User: The target is a PqqD family protein from a Bdellovibrionales bacterium.

Target sequence: MWKQHKDVVTQENKEGAFLLHMQTGVYFGLDEVGKIIWSQLKNSCNTKDIYEFIASSYNIPIHQAKSDTLEFIQHLQENELIVEEL

Starting nanobody, numbered sequentially along the chain: EVQLVESGGGLVQPGGSLRLSCTTSTSSFSIYAVGWYRQAPGKQRELVASIFTNGFAAYADSMKGRFTISRDNARNTVFLEMNNLTTEDTAVYYCNAVRFDGFYPLEPYWGQGTQVTVSS

Folding the sequences together gives this model.
């Protein structure tokens, strides 16, 4: 289960999201799909629910949605933007 | 390209106040988020405050309501008002600007810094 880090501040627009990690001081930009995934992480969410939602929403094969979502989640984790919840 | 100039630093006694300015000549400053950072001797640079393009302001917890960030897009200027200063606020203060249309991580433009010294 993953959740947005409590110290990340978000500004959204039509095309994406603008993130600031208040502890690292680093800004991040997300595109439209990244914003949608990011919004799912406002509450604890497992990766399977995310990529199933993405596959349905964009009408793409589930294995492609899974691969893309896992890669994106890894990037979020590596940049301390999300935390794992038990 | 954006060039940023900080000003308003100086020497102040504990309990005093200062107002820092971050200014650019670019007419597009309103599309940038602007942050204030500081670096004390022997320490890592840390975020102090940021103001987003929509005017939303975020502050590091350690500032405890003593600092206020604001922007004047007509003058291409962002301010940091610092009140009730202590010697632990002594640092070089930097502003940066980040465009709200990139992908991660975003590369900011940095100013040269302005020295703030709090000493009795």
């Amino acid at each position: 289960m993953w959740k947005q880090h409590k110290d990340v501040v978000t500004q959204e627009n039509k095309e994406g999201a603008f993130l600031l990690h208040m502890q690292t001081g680093v800004y991040f930009g997300l595109d439209e799909v990244g914003k949608i995934i990011w919004s799912q992480l406002k509450n604890s969410c497992n990766t399977k629910d995310i990529y199933e939602f993405i596959a349905s929403s964009y009408n793409i094969p589930i294995h492609q949605a899974k691969s893309d979502t896992l890669e994106f989640i890894q990037h979020l984790q590596e940049n301390e933007l999300i935390v794992e919840e038990l | 390209e954006v060039q940023l100039v900080e000003s308003g630093g100086g020497l102040v006694q504990p309990g005093g106040s200062l107002r820092l300015s971050c200014t650019t000549s670019t007419s597009s400053f309103s599309i940038y988020a602007v942050g204030w950072y500081r670096q004390a001797p022997g320490k890592q640079r840390e975020l102090v405050a940021s103001i987003f393009t929509n005017g939303f302001a975020a502050y590091a917890d350690s500032m405890k309501g003593r600092f206020t960030i604001s922007r004047d897009n007509a003058r291409n200027t962002v301010f940091l008002e610092m009140n009730n200063l202590t010697t632990e606020d002594t640092a070089v203060y930097y502003c940066n600007a980040v465009r709200f249309d990139g992908f991660y991580p975003l590369e900011p433009y940095w100013g040269q810094g302005t020295q703030v010294t709090v000493s009795s």

Advisor: All structures and binding outcomes discussed here come from computation, and none is a measurement.

User: What happens with Ser50→Leu in the binder's CDR2 and Pro105→Leu in its CDR3?

Advisor: The mutant ranks lower than the starting design. Leu105 keeps proline's contact with target Phe28, but Leu50 trades serine's hydrogen bond to target Tyr27 for contact with target Leu20. Binder Tyr37 shifts its hydrogen bond from target Gly25 to Tyr27. This rearrangement may be the cost, though the two changes are not separated.

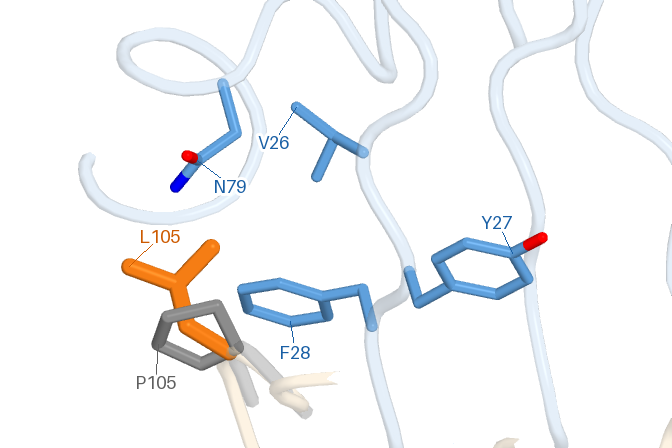
Pro105→Leu near target Val26, Tyr27 and Phe28, with the old side chain gray, the new one orange and target residues blue. Each close-up shows one of several predicted models, with close polar atoms joined by dashes; the text follows the consensus of the predictions, so the two can differ.

User: And Pro105→Glu alone?

Advisor: It is predicted to be tolerated, ranking about level with the start, which stays in place. Glutamate still lies against target Phe28 and also reaches Val26, so the proline ring seems dispensable.

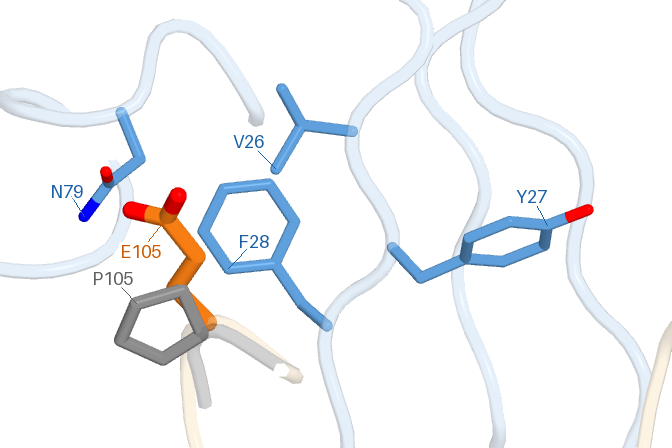
Pro105→Glu beside target Val26 and Phe28.

User: What about Phe52→Gly in CDR2?

Advisor: The calculation strongly disfavors it. The phenyl ring covers target Val9, Gln11 and Leu20, and glycine has no side chain to replace it. No reliable bound arrangement emerges, suggesting that this ring is an anchor.

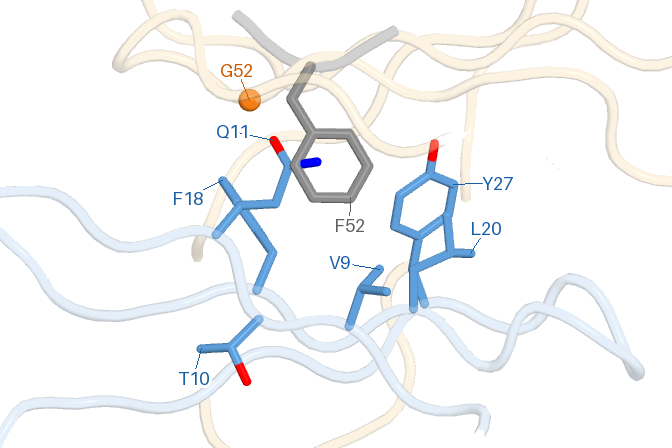
Phe52→Gly with target Val9, Gln11 and Leu20.

User: How does Ser50→Ile fare?

Advisor: It scores far below the start. Isoleucine is bulkier than serine and lacks the hydroxyl that bonds to target Tyr27. Either could matter, but the modelled complex is too uncertain to show new contacts.

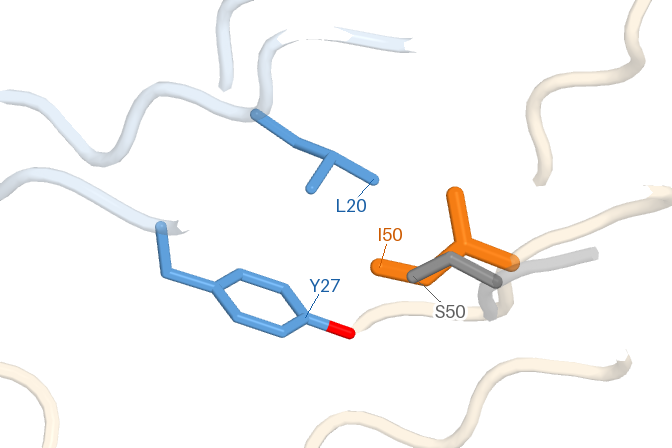
Ser50→Ile next to target Leu20 and Tyr27.

User: What does Phe103→Gly do in CDR3?

Advisor: It comes out ahead in the prediction and becomes the best design so far. Phenylalanine rests against target Leu30 and Asp31. Glycine gives that up and forms a backbone hydrogen bond with target Gly29, replacing one made by binder Tyr104. Its flexibility probably lets the loop settle more comfortably against the target strand.

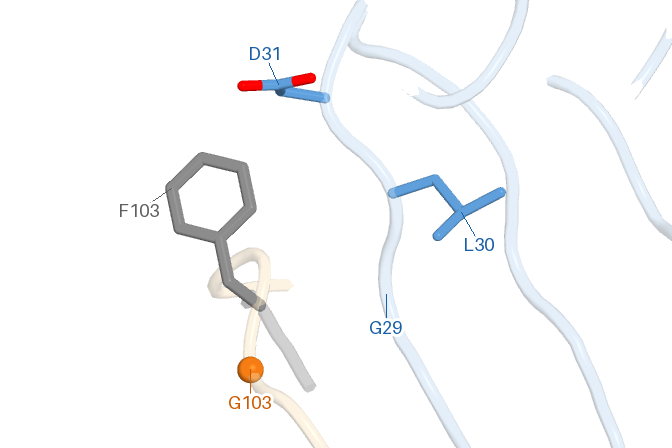
Phe103→Gly alongside target Gly29, Leu30 and Asp31.

User: On that design, what about Ile31→Ser in CDR1?

Advisor: The mutant ranks higher, so Ser31 is carried forward. Neither residue makes lasting contact with the target. Elsewhere, binder Phe100 gains target Gly16 and Ala17, while binder Tyr32 leaves target Phe18. The effect may be indirect, and the contacts don't establish its cause.

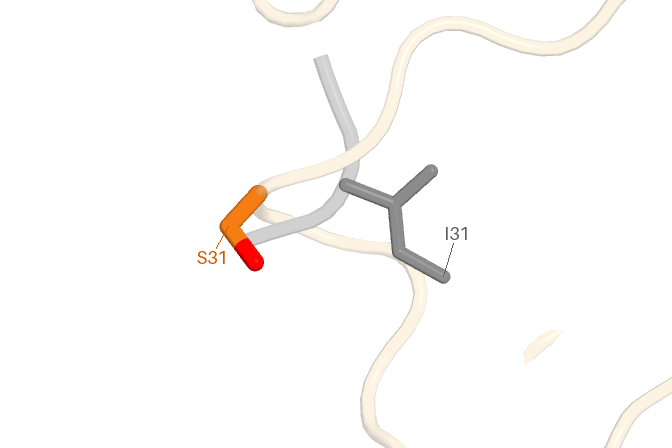
Ile31→Ser, with no target residue near enough to draw.

User: How about Thr53→Pro in CDR2 with Tyr104→Phe in CDR3?

Advisor: The pair is favored by the calculation and gives the new best design so far. Pro53 sits against target Phe18, which threonine only grazes. Tyr104 contacts target Phe28, Phe72 and His75, whereas Phe104 leaves Phe72 and adds Leu30, Leu76, Asn79 and Leu81. Without a hydroxyl, the ring plausibly fits better into this largely nonpolar pocket between strand and helix, but either change could supply the gain.

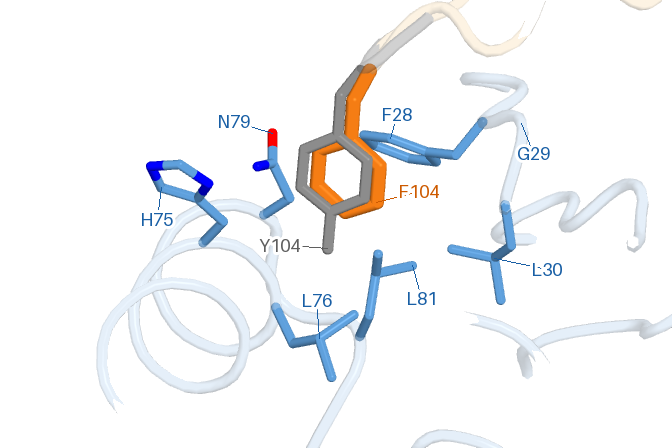
Tyr104→Phe among target Phe28, Leu30, His75, Leu76, Asn79 and Leu81.

User: And Tyr59→Asp in CDR2 with Arg99→Met in CDR3?

Advisor: This mutant falls far behind the best design so far in the prediction. Position 59 just brushes target Met22 either way, and Met99 loses arginine's faint contact with target Phe18. Binder Ala33 and Pro53 also come away from Phe18, and binder Phe52 from target Val9. The two replaced residues may support the binding loops, as their own contacts hardly explain such a drop.

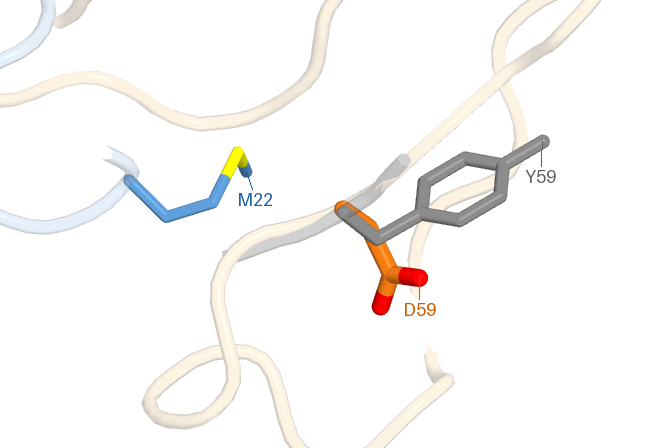
Tyr59→Asp near target Met22.

User: What about Ala33→Ser in CDR1 with Phe104→Tyr?

Advisor: Together they score below the best design so far. Ser33 touches target Phe18 and Tyr27 as alanine does. Tyr104 returns to target Phe28, Phe72 and His75, giving up Leu30, Leu76, Asn79 and Leu81. That points to the hydroxyl at 104, although a polar serine against aromatic rings could also contribute.

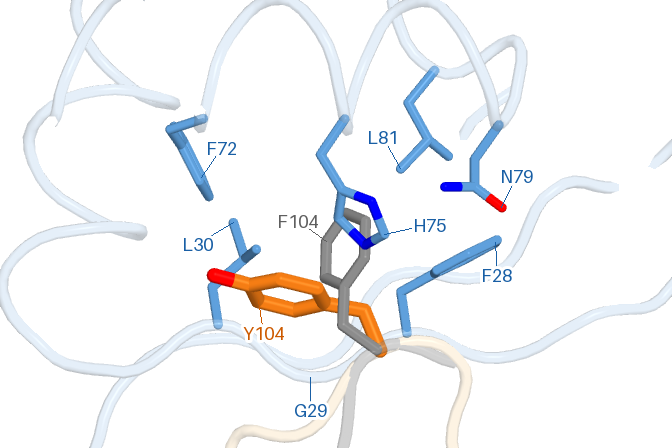
Phe104→Tyr with target Phe28, Leu30, Phe72 and His75.

User: What does Gly102→Asp do in CDR3?

Advisor: It is predicted to be tolerated, with no clear gain, and is not kept. Glycine skims target Gly29, while aspartate meets target Asp31. The added contact may offset the repulsion between their negative charges.

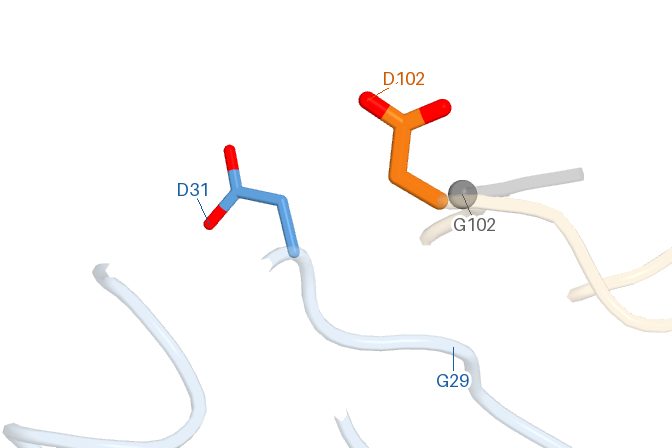
Gly102→Asp near target Gly29 and Asp31.

User: How do Phe104→Leu and Pro105→Ala fare together?

Advisor: They are disfavored by the calculation. Leu104 forms a backbone hydrogen bond with target Gly29 but retains only His75 from the pocket. Ala105 keeps target Phe28 and loses Val26, which proline touches in the best design so far. Leucine's nonpolar character seems an incomplete substitute for a broad ring, though alanine may share the cost.

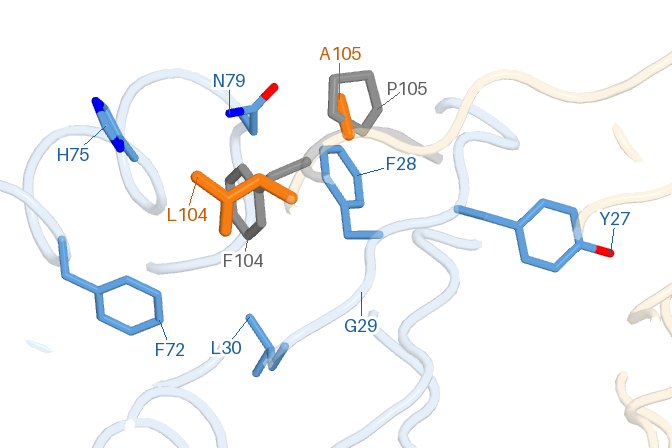
Phe104→Leu and Pro105→Ala with target Phe28, Gly29 and His75.

User: And Val98→Pro in CDR3?

Advisor: It ranks lower than the best design so far. Both residues touch target Tyr27, so the contacts offer no explanation. Proline restricts the backbone and removes an amide hydrogen, which might strain the base of the loop.

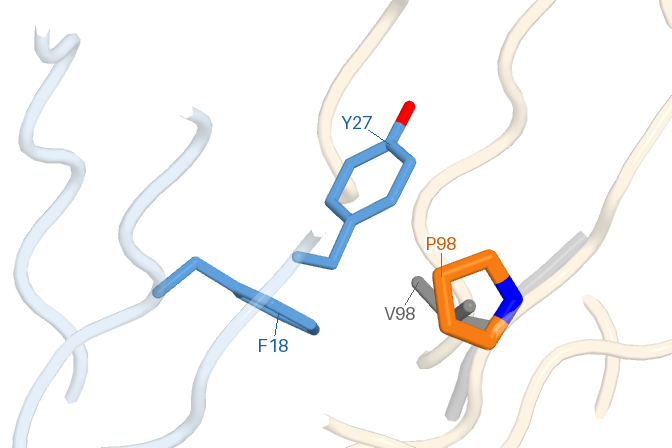
Val98→Pro by target Phe18 and Tyr27.

User: What happens with Phe52→Lys?

Advisor: The change is predicted to be severely damaging. Phe52 by now spans target Val9, Gln11, Phe18, Leu20 and Tyr27, and with lysine no dependable complex is modelled. A flexible, charged chain is probably a poor match for this mostly hydrophobic surface.

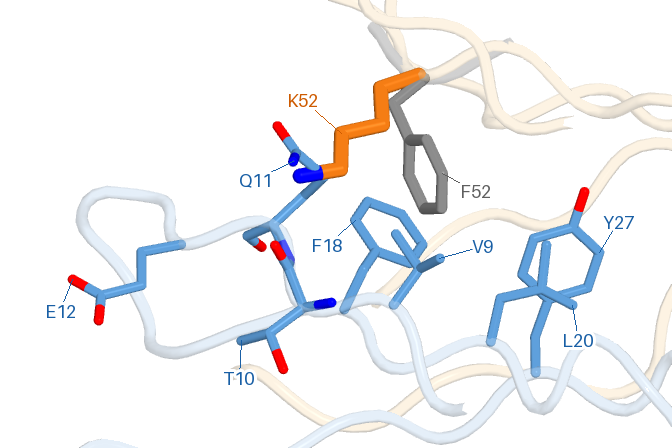
Phe52→Lys overlaid on the earlier design's pose, with target Val9, Gln11, Phe18, Leu20 and Tyr27.

User: What about Phe104→Gln with Pro105→Glu?

Advisor: The mutant comes out behind in the prediction. Gln104 makes a backbone hydrogen bond to target Gly29 but abandons the pocket, while Glu105 preserves the contacts with target Val26 and Phe28. Since Pro105→Glu alone is tolerated in the starting design, losing the ring is the likelier cause.

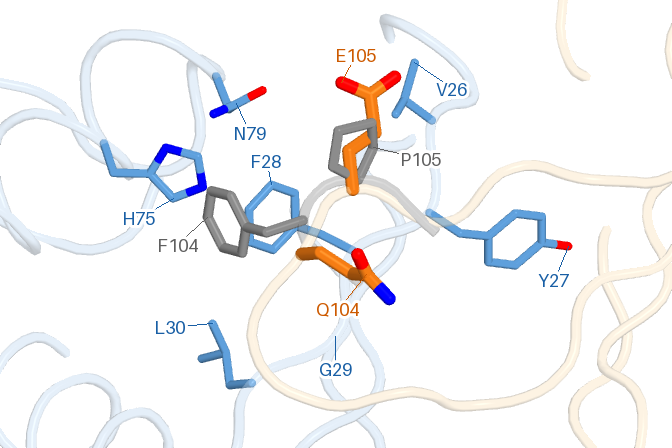
Phe104→Gln and Pro105→Glu with target Val26, Phe28, Gly29 and His75.

User: And Asn96→Asp, at the base of CDR3?

Advisor: It scores about level with the best design so far and is not adopted. The two similarly shaped residues only brush target Tyr27, so the new charge apparently has little to disturb.

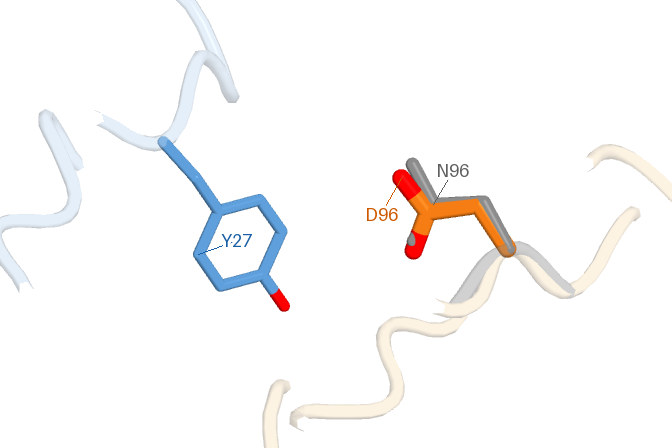
Asn96→Asp near target Tyr27.

User: What does Ser50→Ile do in the current design?

Advisor: It ranks far lower here too. Ile50 presses against target Leu20 and Tyr27 without serine's hydrogen bond. Binder Phe52 loses both of those residues, and Tyr27 leaves binder Ala33 for binder Tyr37 and Asn96. The larger side chain appears to gain its contacts by crowding out its neighbors.

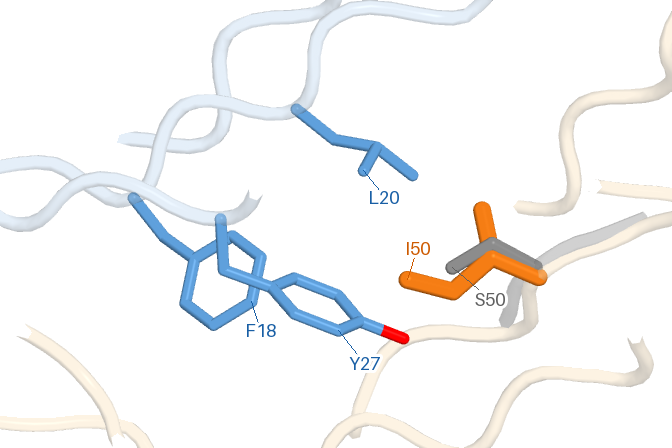
Ser50→Ile with target Phe18, Leu20 and Tyr27.

User: How about Gly103→Phe with Phe104→Asn?

Advisor: The calculation disfavors the pair. Phe103 loses glycine's backbone bond to target Gly29 and finds no stable contact. Asn104 bonds to the Gly29 backbone but keeps only target Phe28 from the pocket, and binder Phe100 slips off target Glu15, Gly16 and Ala17. A ring at 103 apparently cannot stand in for one at 104.

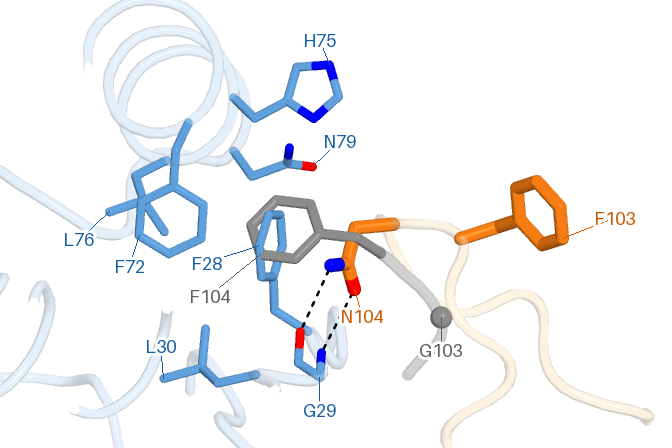
Gly103→Phe and Phe104→Asn with target Phe28, Gly29 and His75.

User: And Gly102→Ala with Phe104→Val?

Advisor: This mutant scores far below the best design so far. Ala102 loses glycine's light touch on target Gly29, Val104 has no lasting target contact, and binder Leu106 also parts from Gly29. With aspartate tolerated at 102, the more likely problem is that valine is too short to reach the pocket.

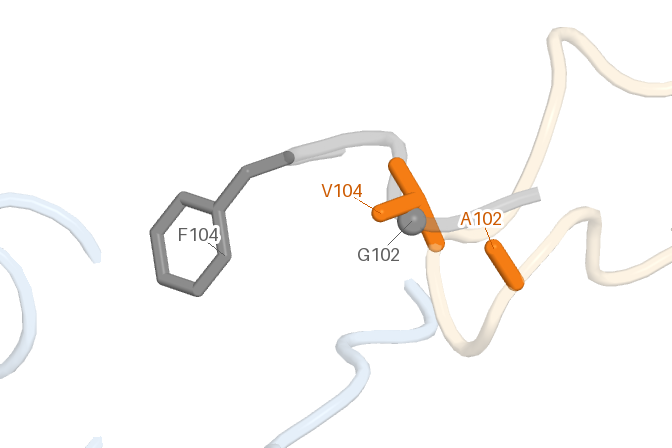
Gly102→Ala and Phe104→Val, with the earlier binder overlaid on the new pose and no target residue near enough to draw.

User: What about Phe52→Leu?

Advisor: It comes out far behind in the prediction. Leucine retains target Gln11 but loses Val9, Phe18, Leu20 and Tyr27. Taken with the glycine and lysine mutants, this suggests that the surface needs a wide, flat ring as well as hydrophobicity.

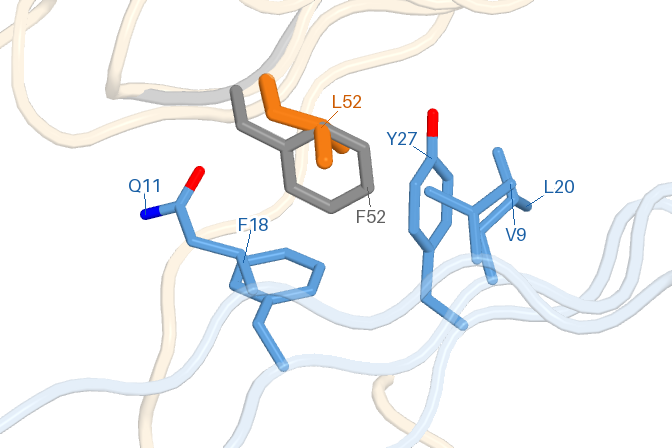
Phe52→Leu with target Val9, Gln11, Phe18, Leu20 and Tyr27.

User: Which design is best overall, and what does this target want from a binder?

Advisor: The best carries Ile31→Ser, Thr53→Pro, Phe103→Gly and Tyr104→Phe. It ranks far higher than the start, with a confidently predicted interface.

Final sequence: EVQLVESGGGLVQPGGSLRLSCTTSTSSFSSYAVGWYRQAPGKQRELVASIFPNGFAAYADSMKGRFTISRDNARNTVFLEMNNLTTEDTAVYYCNAVRFDGGFPLEPYWGQGTQVTVSS

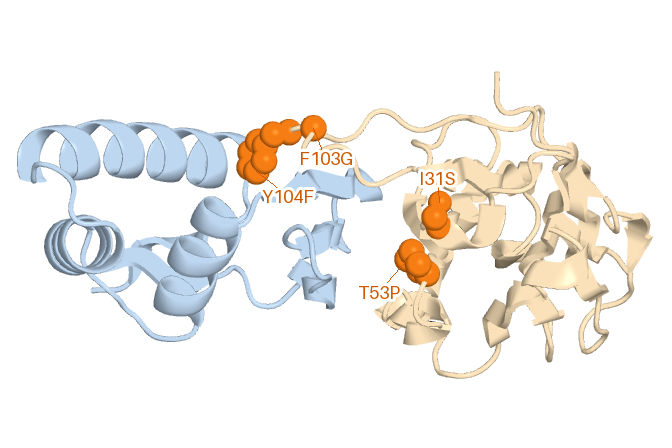
The whole final complex, with the target pale blue, the binder pale orange and side chains that differ from the start as orange spheres.

The predictions favor two phenylalanine anchors on the binder. Phe52 covers the target's strand face around Val9, Phe18, Leu20 and Tyr27, and Phe104 fills the pocket lined by target Phe28, Leu30, His75, Leu76, Asn79 and Leu81. They also favor a small hydrogen-bonding serine at binder position 50, facing target Tyr27, and glycine at 103, whose backbone pairs with target Gly29. Serine at 31 helps for unclear reasons, and Pro53 against target Phe18 is favored together with Phe104.

Binder Phe100 and Leu106 add nonpolar contact around target Phe18, and Leu106 pairs with the backbone of target Tyr27, though neither is varied here. Binder positions 96, 102 and 105 each accept an acidic residue without predicted gain.

The calculations argue against bulky aliphatic residues at 50, glycine, lysine or leucine at 52, proline at 98, and Tyr59→Asp combined with Arg99→Met. Replacing Phe104 with a smaller or more polar residue also looks best avoided, although each such mutant carries a second change.